# Fitting a minibinder to a Bdellovibrionales acetyltransferase

This site on an acetyltransferase from Bdellovibrionales mixes hydrophobic side chains with charged residues and exposed backbone groups. A binder has to cover the nonpolar surface while compensating any polar group it takes out of water. Ours is a 90-residue minibinder. Every structure here is predicted, and every outcome is a computed assessment of the interface rather than a measurement.

Target sequence: MTTEYEFKTITTTDTLPIRQRVLKPHLRAEECVNPGDDLPTTFHFGLFISGNLVSVATFIQESHPAFSAGYPYRLRGMATDDSYRGQGLGQKLVRFGVEELKSRRCDLVWFNARIKAFPFYERLGFSFYGPLFDIKDIGPHKTMYKHLIPR

Starting binder: QEEYDYFEEFRYFRRQFRREYRRMERRRGLIDDALFDALRALLEAFEELVDDPDASLEALAYAFRDFYYTLEEAAGEAGIELDGFYYDAQ

A model of the two together, with the target as the first chain:
Amino acid sequence: MTTEYEFKTITTTDTLPIRQRVLKPHLRAEECVNPGDDLPTTFHFGLFISGNLVSVATFIQESHPAFSAGYPYRLRGMATDDSYRGQGLGQKLVRFGVEELKSRRCDLVWFNARIKAFPFYERLGFSFYGPLFDIKDIGPHKTMYKHLIPR
Amino acid sequence: QEEYDYFEEFRYFRRQFRREYRRMERRRGLIDDALFDALRALLEAFEELVDDPDASLEALAYAFRDFYYTLEEAAGEAGIELDGFYYDAQ
């Protein structure tokens, strides 16, 4: 059988329940906002299976001091529903989001990744920058990035 | 100053990796011999680092990554989907 995926631009509000369940189960959903979620340049993307939102990713226009870019975007709030993990859905969603941003002049995507996510983002073609550093209450991260050629 | 307790997280990863390794072992006949030998050696190397109080965090992180890549390849040969981990980005 073929699983049918549907990719959509979604709202901040749409992201909050899955962010809460997957990333911050100890908080209320409305507390799961990220800085810049409501900026007019921000894109939230969702992947749907049979009408259910199962994976979310947020791209916020934000520079990083180590990189020179005209239209840099930061990836945040990447979450895939536990029942759907192991199917490459997160990879499909990030690829979709990167391609959408390239059509909008994006020339850099960057973020900070936990150690357990290193293989996931390396497979997507992101590179490491700098040393491991600690993010309070979340643990060690590395900055990862990918320069893009916009369309 | 304040430091995250890496040992608890890596002990959790060790338990998960042992579980997945046993799944591969039960399907050994579907997996290339050299690939399975590499998987076993990488698990042993990871576990030695987890048990070494002087191991650097960077060494642990790369050992985690190397095992996970090899595990994914072995799982592909065995026809198994791995459970996966969070892919959060900050």
């Amino acid at each position: 059988m073929t699983t049918e995926y549907e990719f959509k631009t979604i709202t901040t509000t749409d992201t909050l329940p899955i962010r809460q369940r997957v990333l911050k189960p100890h908080l209320r959903a409305e507390e799961c906002v990220n800085p810049g979620d409501d900026l007019p340049t921000t894109f939230h993307f969702g992947l749907f299976i049979s009408g259910n939102l199962v994976s979310v990713a947020t791209f916020i226009q934000e520079s990083h001091p180590a990189f020179s870019a005209g239209y840099p975007y930061r990836l945040r709030g990447m979450a895939t529903d536990d029942s759907y993990r192991g199917q490459g859905l997160g990879q499909k969603l990030v690829r979709f989001g990167v391609e959408e941003l390239k059509s909008r002049r994006c020339d850099l995507v960057w973020f900070n990744a936990r150690i357990k996510a290193f293989p996931f983002y390396e497979r997507l073609g992101f590179s490491f920058y700098g040393p491991l550093f600690d993010i309070k209450d979340i643990g060690p991260h590395k900055t990862m990035y990918k320069h893009l050629i916009p369309r | 100053q304040e430091e995250y307790d890496y040992f608890e997280e890596f002990r959790y990863f060790r338990r998960q990796f042992r579980r997945e390794y046993r799944r591969m072992e039960r399907r050994r006949g579907l997996i290339d011999d050299a690939l399975f030998d590499a998987l076993r050696a990488l698990l042993e190397a990871f576990e030695e680092l987890v048990d070494d109080p002087d191991a650097s965090l960077e060494a642990l992180a790369y050992a985690f990554r190397d095992f996970y890549y090899t595990l994914e390849e072995a799982a592909g040969e065995a026809g198994i989907e791995l459970d996966g981990f969070y892919y959060d980005a900050q």

The binder initially lays helices 1 and 3 against the target's helical stretch from I115 to R123, while its C-terminal tail reaches toward the strands carrying target L75 and F111. Each round edits the parent, meaning the best design so far.

## Round 1: Y86G

Y86G is computed to be favorable. In the binder's tail, Y86 rests against target V22 and R85, whereas glycine only grazes target R85, K116 and A117. Giving up packing does not itself explain a gain, but glycine permits backbone angles that tyrosine disfavors, so the tail may settle more comfortably. The variant becomes the parent.

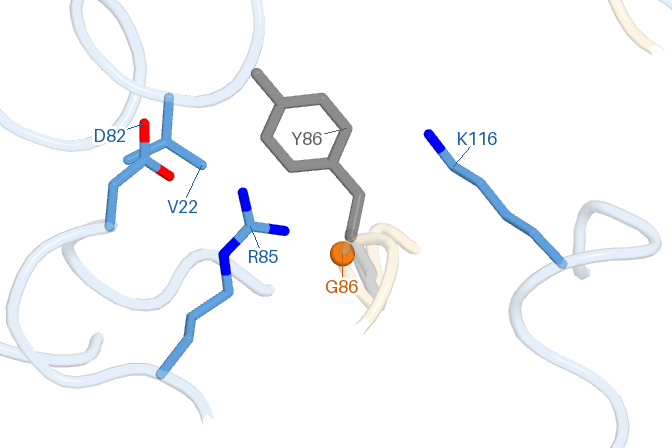
Binder Y86G near target V22, R85 and K116, with the old side chain in gray, the new in orange and target residues in blue. In every panel, a dashed line is a polar contact in that particular model; the text counts only contacts that most of the models share.

## Round 2: Y4R+E72Q+F85Q

With Y4R+E72Q+F85Q, the modelled interface deteriorates sharply. In the parent, binder Y4 lies across target I138, G139 and P140, and E72 on helix 3 forms a salt bridge with target R123. Tail residue F85 leans on target K116 and makes a backbone hydrogen bond with it.

The variant cannot be placed reliably, so its contacts are unknown. Removing aromatic packing and a charge pair together is plausibly costly, though no single edit can be blamed. The parent stays.

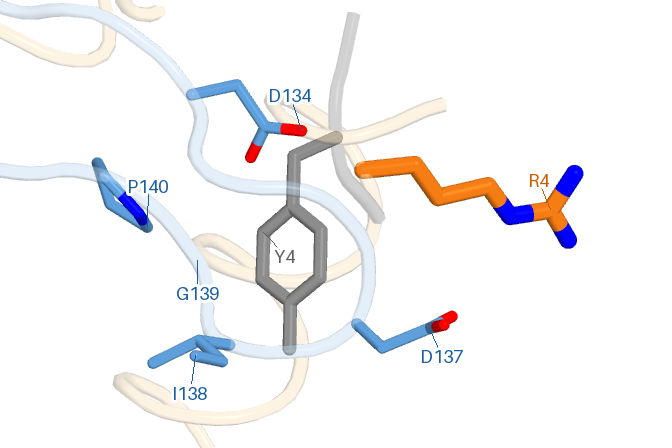
Binder Y4R beside target I138, G139 and P140, with the variant laid onto the parent's pose.

## Round 3: Y69F

Y69F leaves predicted binding essentially unchanged. On binder helix 3, either ring sits against target P119, E122 and R123, but phenylalanine lacks the hydroxyl that hydrogen-bonds to E122. Elsewhere, binder L57 picks up target I115, and binder E81 picks up target G86. The hydroxyl appears dispensable, perhaps because water can serve the glutamate equally well. The edit is not kept.

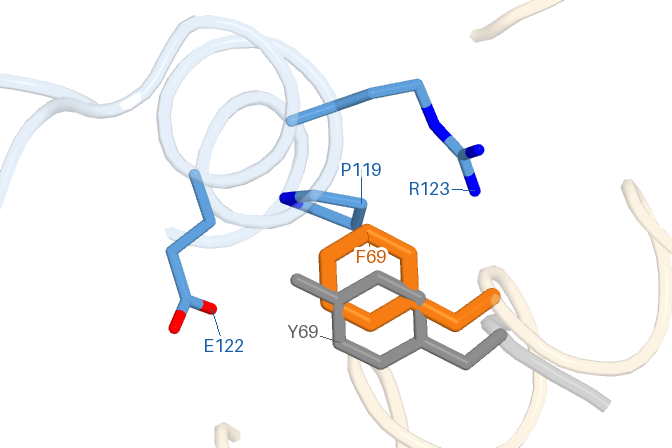
Binder Y69F with target P119, E122 and R123.

## Round 4: A89V

The A89V variant is predicted to bind more tightly. Alanine in the binder's tail touches target L75 and F111 and shares a backbone hydrogen bond with target G77. Valine loses that bond but keeps the packing and extends it to target R76, A113 and Y121. Its branched side chain probably fills hydrophobic space that a methyl group leaves empty. V89 is carried forward.

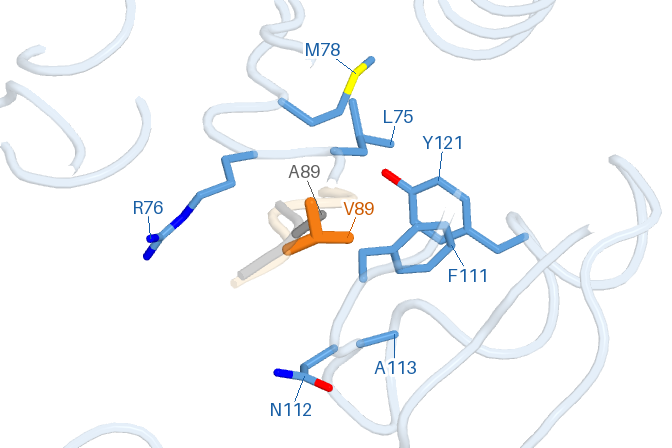
Binder A89V among target L75, R76, F111, A113 and Y121.

## Round 5: E9R+L57N

E9R+L57N is expected to hurt badly. Binder E9, on helix 1, pairs with target R114 in the parent, while L57 on helix 3 nestles against target L132 and P140. No dependable arrangement emerges for the variant. Arginine would bring a positive charge toward another, and asparagine would put an amide on a nonpolar patch. Either could account for the loss, and both are dropped.

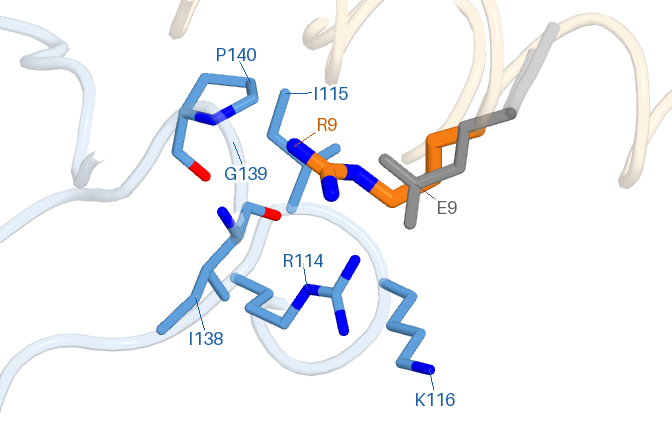
Binder E9R near target R114, I115 and K116, with the variant superimposed on the parent's pose.

## Round 6: R65M+Y68D+Y87Q

R65M+Y68D+Y87Q is computed to be strongly unfavorable. On the parent's helix 3, R65 makes a salt bridge with target E122, and Y68 covers target P119. In the tail, Y87 contacts target F120 and Y121, with a backbone hydrogen bond to the latter.

The variant's position is too uncertain to read contacts from. Methionine cannot replace the charge pair, and aspartate is a poor substitute for a ring against proline, but the three effects cannot be separated. The parent is retained.

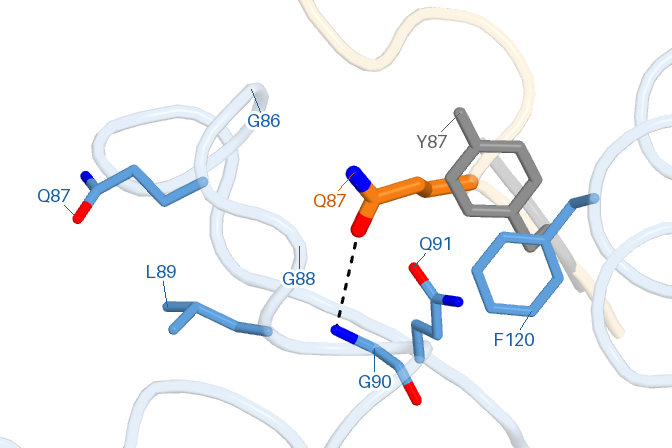
Binder Y87Q with target F120 and the target stretch from G86 to Q91.

## Round 7: Y87G

Y87G alone gives a design predicted to bind far more weakly. It removes the binder ring that lies against target F120 and Y121, and the model no longer settles on a trustworthy complex. Glycine could still make the backbone hydrogen bond, so the likelier cost in this parent is lost packing or an overly mobile tail. The parent keeps Y87.

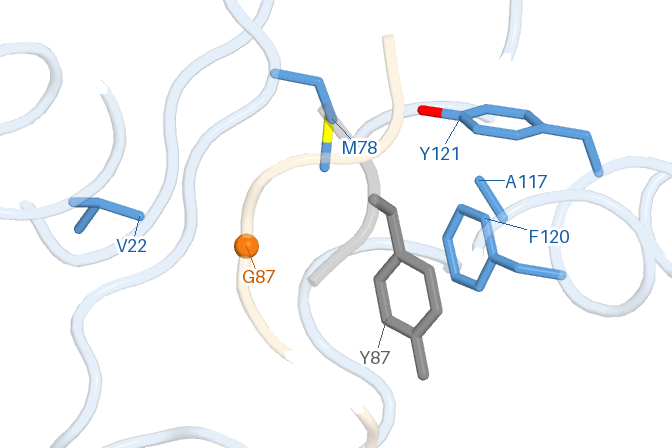
Binder Y87G near target M78, F120 and Y121, with the variant placed on the parent's pose.

## Round 8: A61I+Y69F

The modelled interface improves with A61I+Y69F. On binder helix 3, A61 reaches only target I115, whereas isoleucine also meets target F118 and L132. Binder F69 stays against target P119 and E122 without the hydrogen bond. Elsewhere, binder Y87 gains target M78, T80 and G90, while binder E58 and Y62 lose their polar links to target K142, and E58 also leaves target L132.

Since Y69F alone is neutral in an earlier parent, fuller hydrophobic packing by I61 is the likelier source of the gain. Both edits enter the parent.

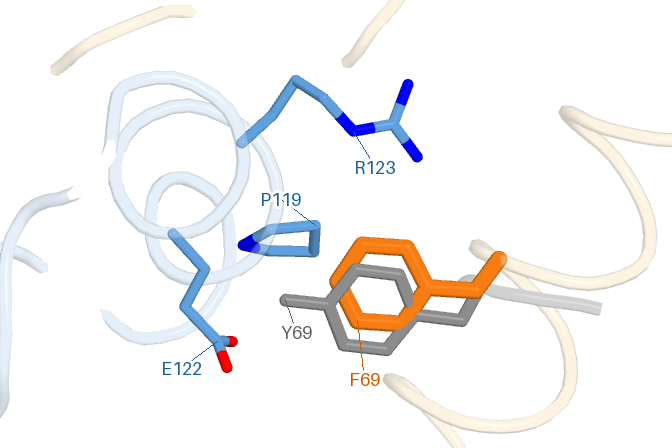
Binder Y69F alongside target P119, E122 and R123.

## Round 9: F10A+F69Y+E81T

F10A+F69Y+E81T is expected to hurt. Binder F10, on helix 1, rests on target I115, and alanine holds no lasting contact. Binder Y69 regains its hydrogen bond to target E122. In the tail, E81 lies against target Q87 and hydrogen-bonds to the backbone of target G88, whereas threonine merely brushes that loop. Given round 3, suspicion falls on F10A or E81T. None of the three is kept.

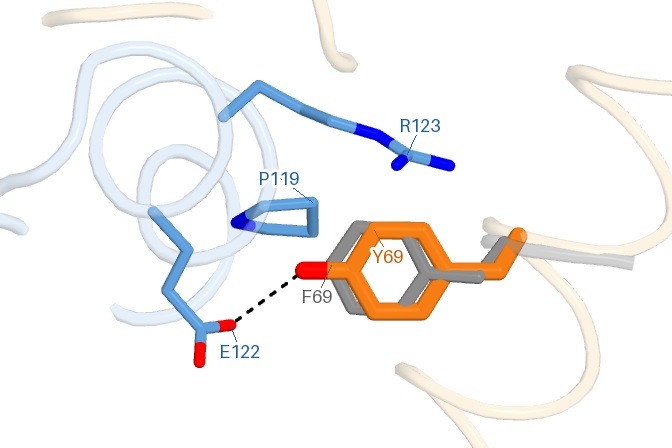
Binder F69Y next to target P119, E122 and R123.

## Round 10: Y87G+D88Q+Q90D

Y87G+D88Q+Q90D is computed to be favorable, and the binder's tail rearranges. G87 gives up the ring's packing but retains the backbone hydrogen bond to target Y121. Binder D88 has salt bridges with target R114 and K116, while Q88 hydrogen-bonds to K116 and lies against target V22 and L23.

Binder Q90 makes backbone hydrogen bonds with target R74 and N112 and touches target I135, I138 and H141. D90 instead pairs its backbone with target G77 and takes over the salt bridge to target R114. Binder V89 also gains backbone hydrogen bonds with target G77 and M78.

The same Y87G that is so costly in round 7 is thus accommodated here, possibly because the new backbone pairing holds the tail without the ring. The parent has also changed since then, so the cause is not isolated. All three edits go forward.

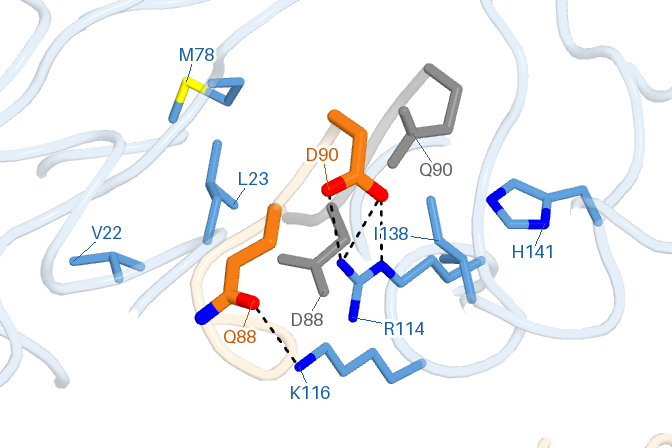
Binder Q90D and D88Q with target V22, L23, M78, R114 and K116.

## Round 11: D83V

D83V makes no appreciable difference to the modelled interface. Binder D83, in the tail, forms a salt bridge with target R85 and a hydrogen bond to the backbone of target G86. Valine keeps no persistent contact, although binder G84 gains a backbone hydrogen bond to target R85. That may compensate, or the aspartate's interactions may be worth little in water. The parent stands.

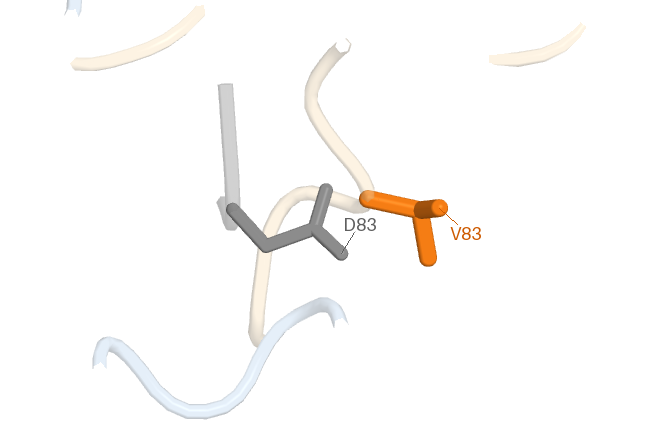
Binder D83V, with the old binder laid onto the new pose and no target residue close enough to draw.

## Round 12: Q16E+D83R

Q16E+D83R is expected to help. Binder position 16, on helix 1, has no regular target partner before or after. Binder R83 gives up the aspartate's salt bridge and hydrogen bond and lies against target R85, despite their like charges. Backbone hydrogen bonds appear between binder G84 and target R85, and between binder D90 and target N34.

Arginines can stack, but the contacts do not clearly explain the gain, and the G84 bond also appears with the neutral D83V. The two edits are adopted together.

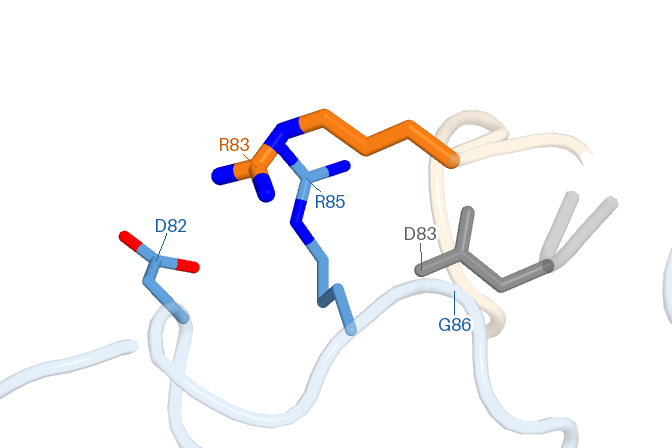
Binder D83R near target D82, R85 and G86, with the old binder overlaid on the new pose.

## Round 13: Y4K+I61N+D90L

The Y4K+I61N+D90L variant is predicted to bind much more weakly, and it has no credible docked position. Lysine replaces the binder's ring over target I138 to P140, and asparagine replaces its hydrophobic contact with target I115, F118 and L132. Leucine removes the carboxylate paired with target R114. Each looks like a chemical mismatch, though their shares of the loss are unknown. All are discarded.

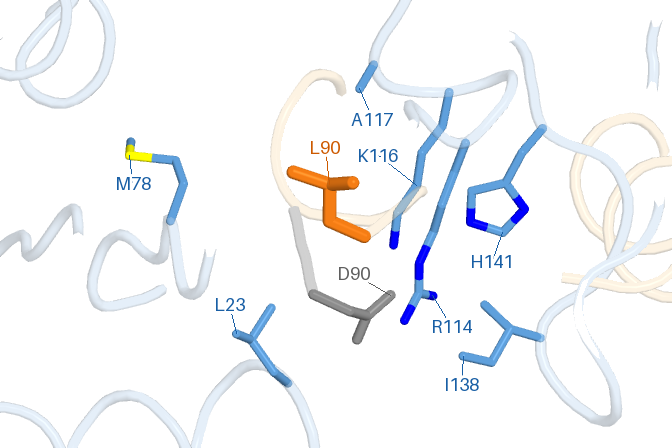
Binder D90L near target M78, R114 and K116, with the variant set onto the parent's pose.

## Round 14: L82I

L82I is computed to be neutral. Both isomers only skim target G86 from the binder's tail, so moving the branch point probably has little packing to alter. The parent keeps L82.

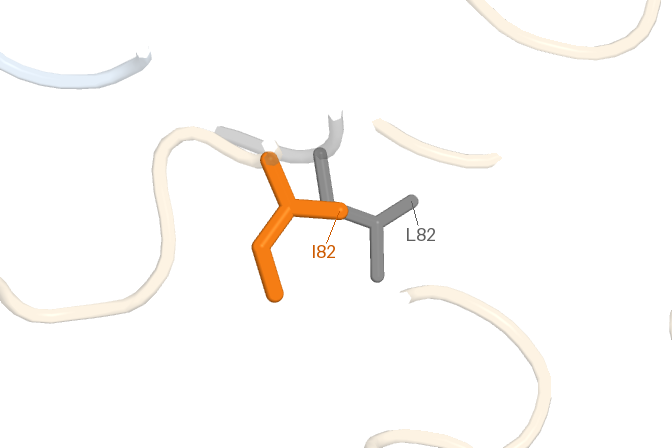
Binder L82I, with no target residue near enough to be drawn.

## Round 15: E2N+E81A

Predicted binding holds about level with E2N+E81A. Binder position 2, in the N-terminal loop, makes no sustained contact in either form. Binder E81 now only brushes target G86 to G88, and alanine still grazes G86, so there seems little to lose. Neither edit is retained.

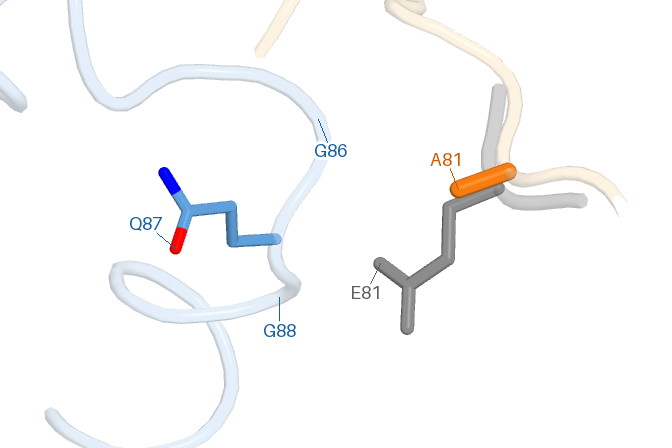
Binder E81A beside target G86, Q87 and G88.

## What this target wants from a binder

The best design comes from round 12 and is predicted to bind far more tightly than the start, with a confidently modelled interface. It carries Q16E+A61I+Y69F+D83R+Y86G+Y87G+D88Q+A89V+Q90D.

Final binder: QEEYDYFEEFRYFRREFRREYRRMERRRGLIDDALFDALRALLEAFEELVDDPDASLEALIYAFRDFYFTLEEAAGEAGIELRGFGGQVD

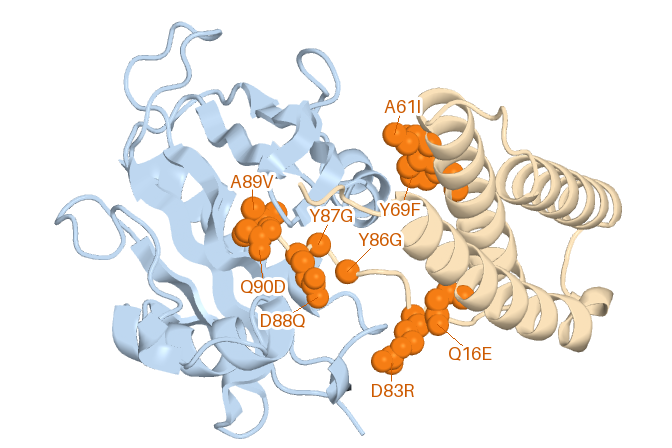
The whole final complex, with the target pale blue, the binder pale orange and side chains that differ from the start as orange spheres.

The predictions favor a hydrophobic helical face, with binder F10, L57, I61 and F64 covering the patch around target I115, F118 and L132. Aromatic rings at binder 68 and 69 meet target P119, with the hydroxyl at 69 optional, and binder Y4 covers target P140. Alongside, binder R65 and E72 complement target E122 and R123. Most of these assignments rest on contacts and combined edits.

In the binder's tail, the predictions favor glycine at 86 and valine at 89, the latter against target L75 and F111. They also favor G87, Q88 and D90 as a set, with backbone pairing to target G77 and M78 and an acid facing target R114. Binder positions 2, 81 and 82 tolerate the changes tried in the final design, and 83 need not be acidic.

The computed outcomes argue against polar replacements on the hydrophobic face, stripping out its aromatic rings and flanking charge pairs, and removing the ring at binder 87 on its own.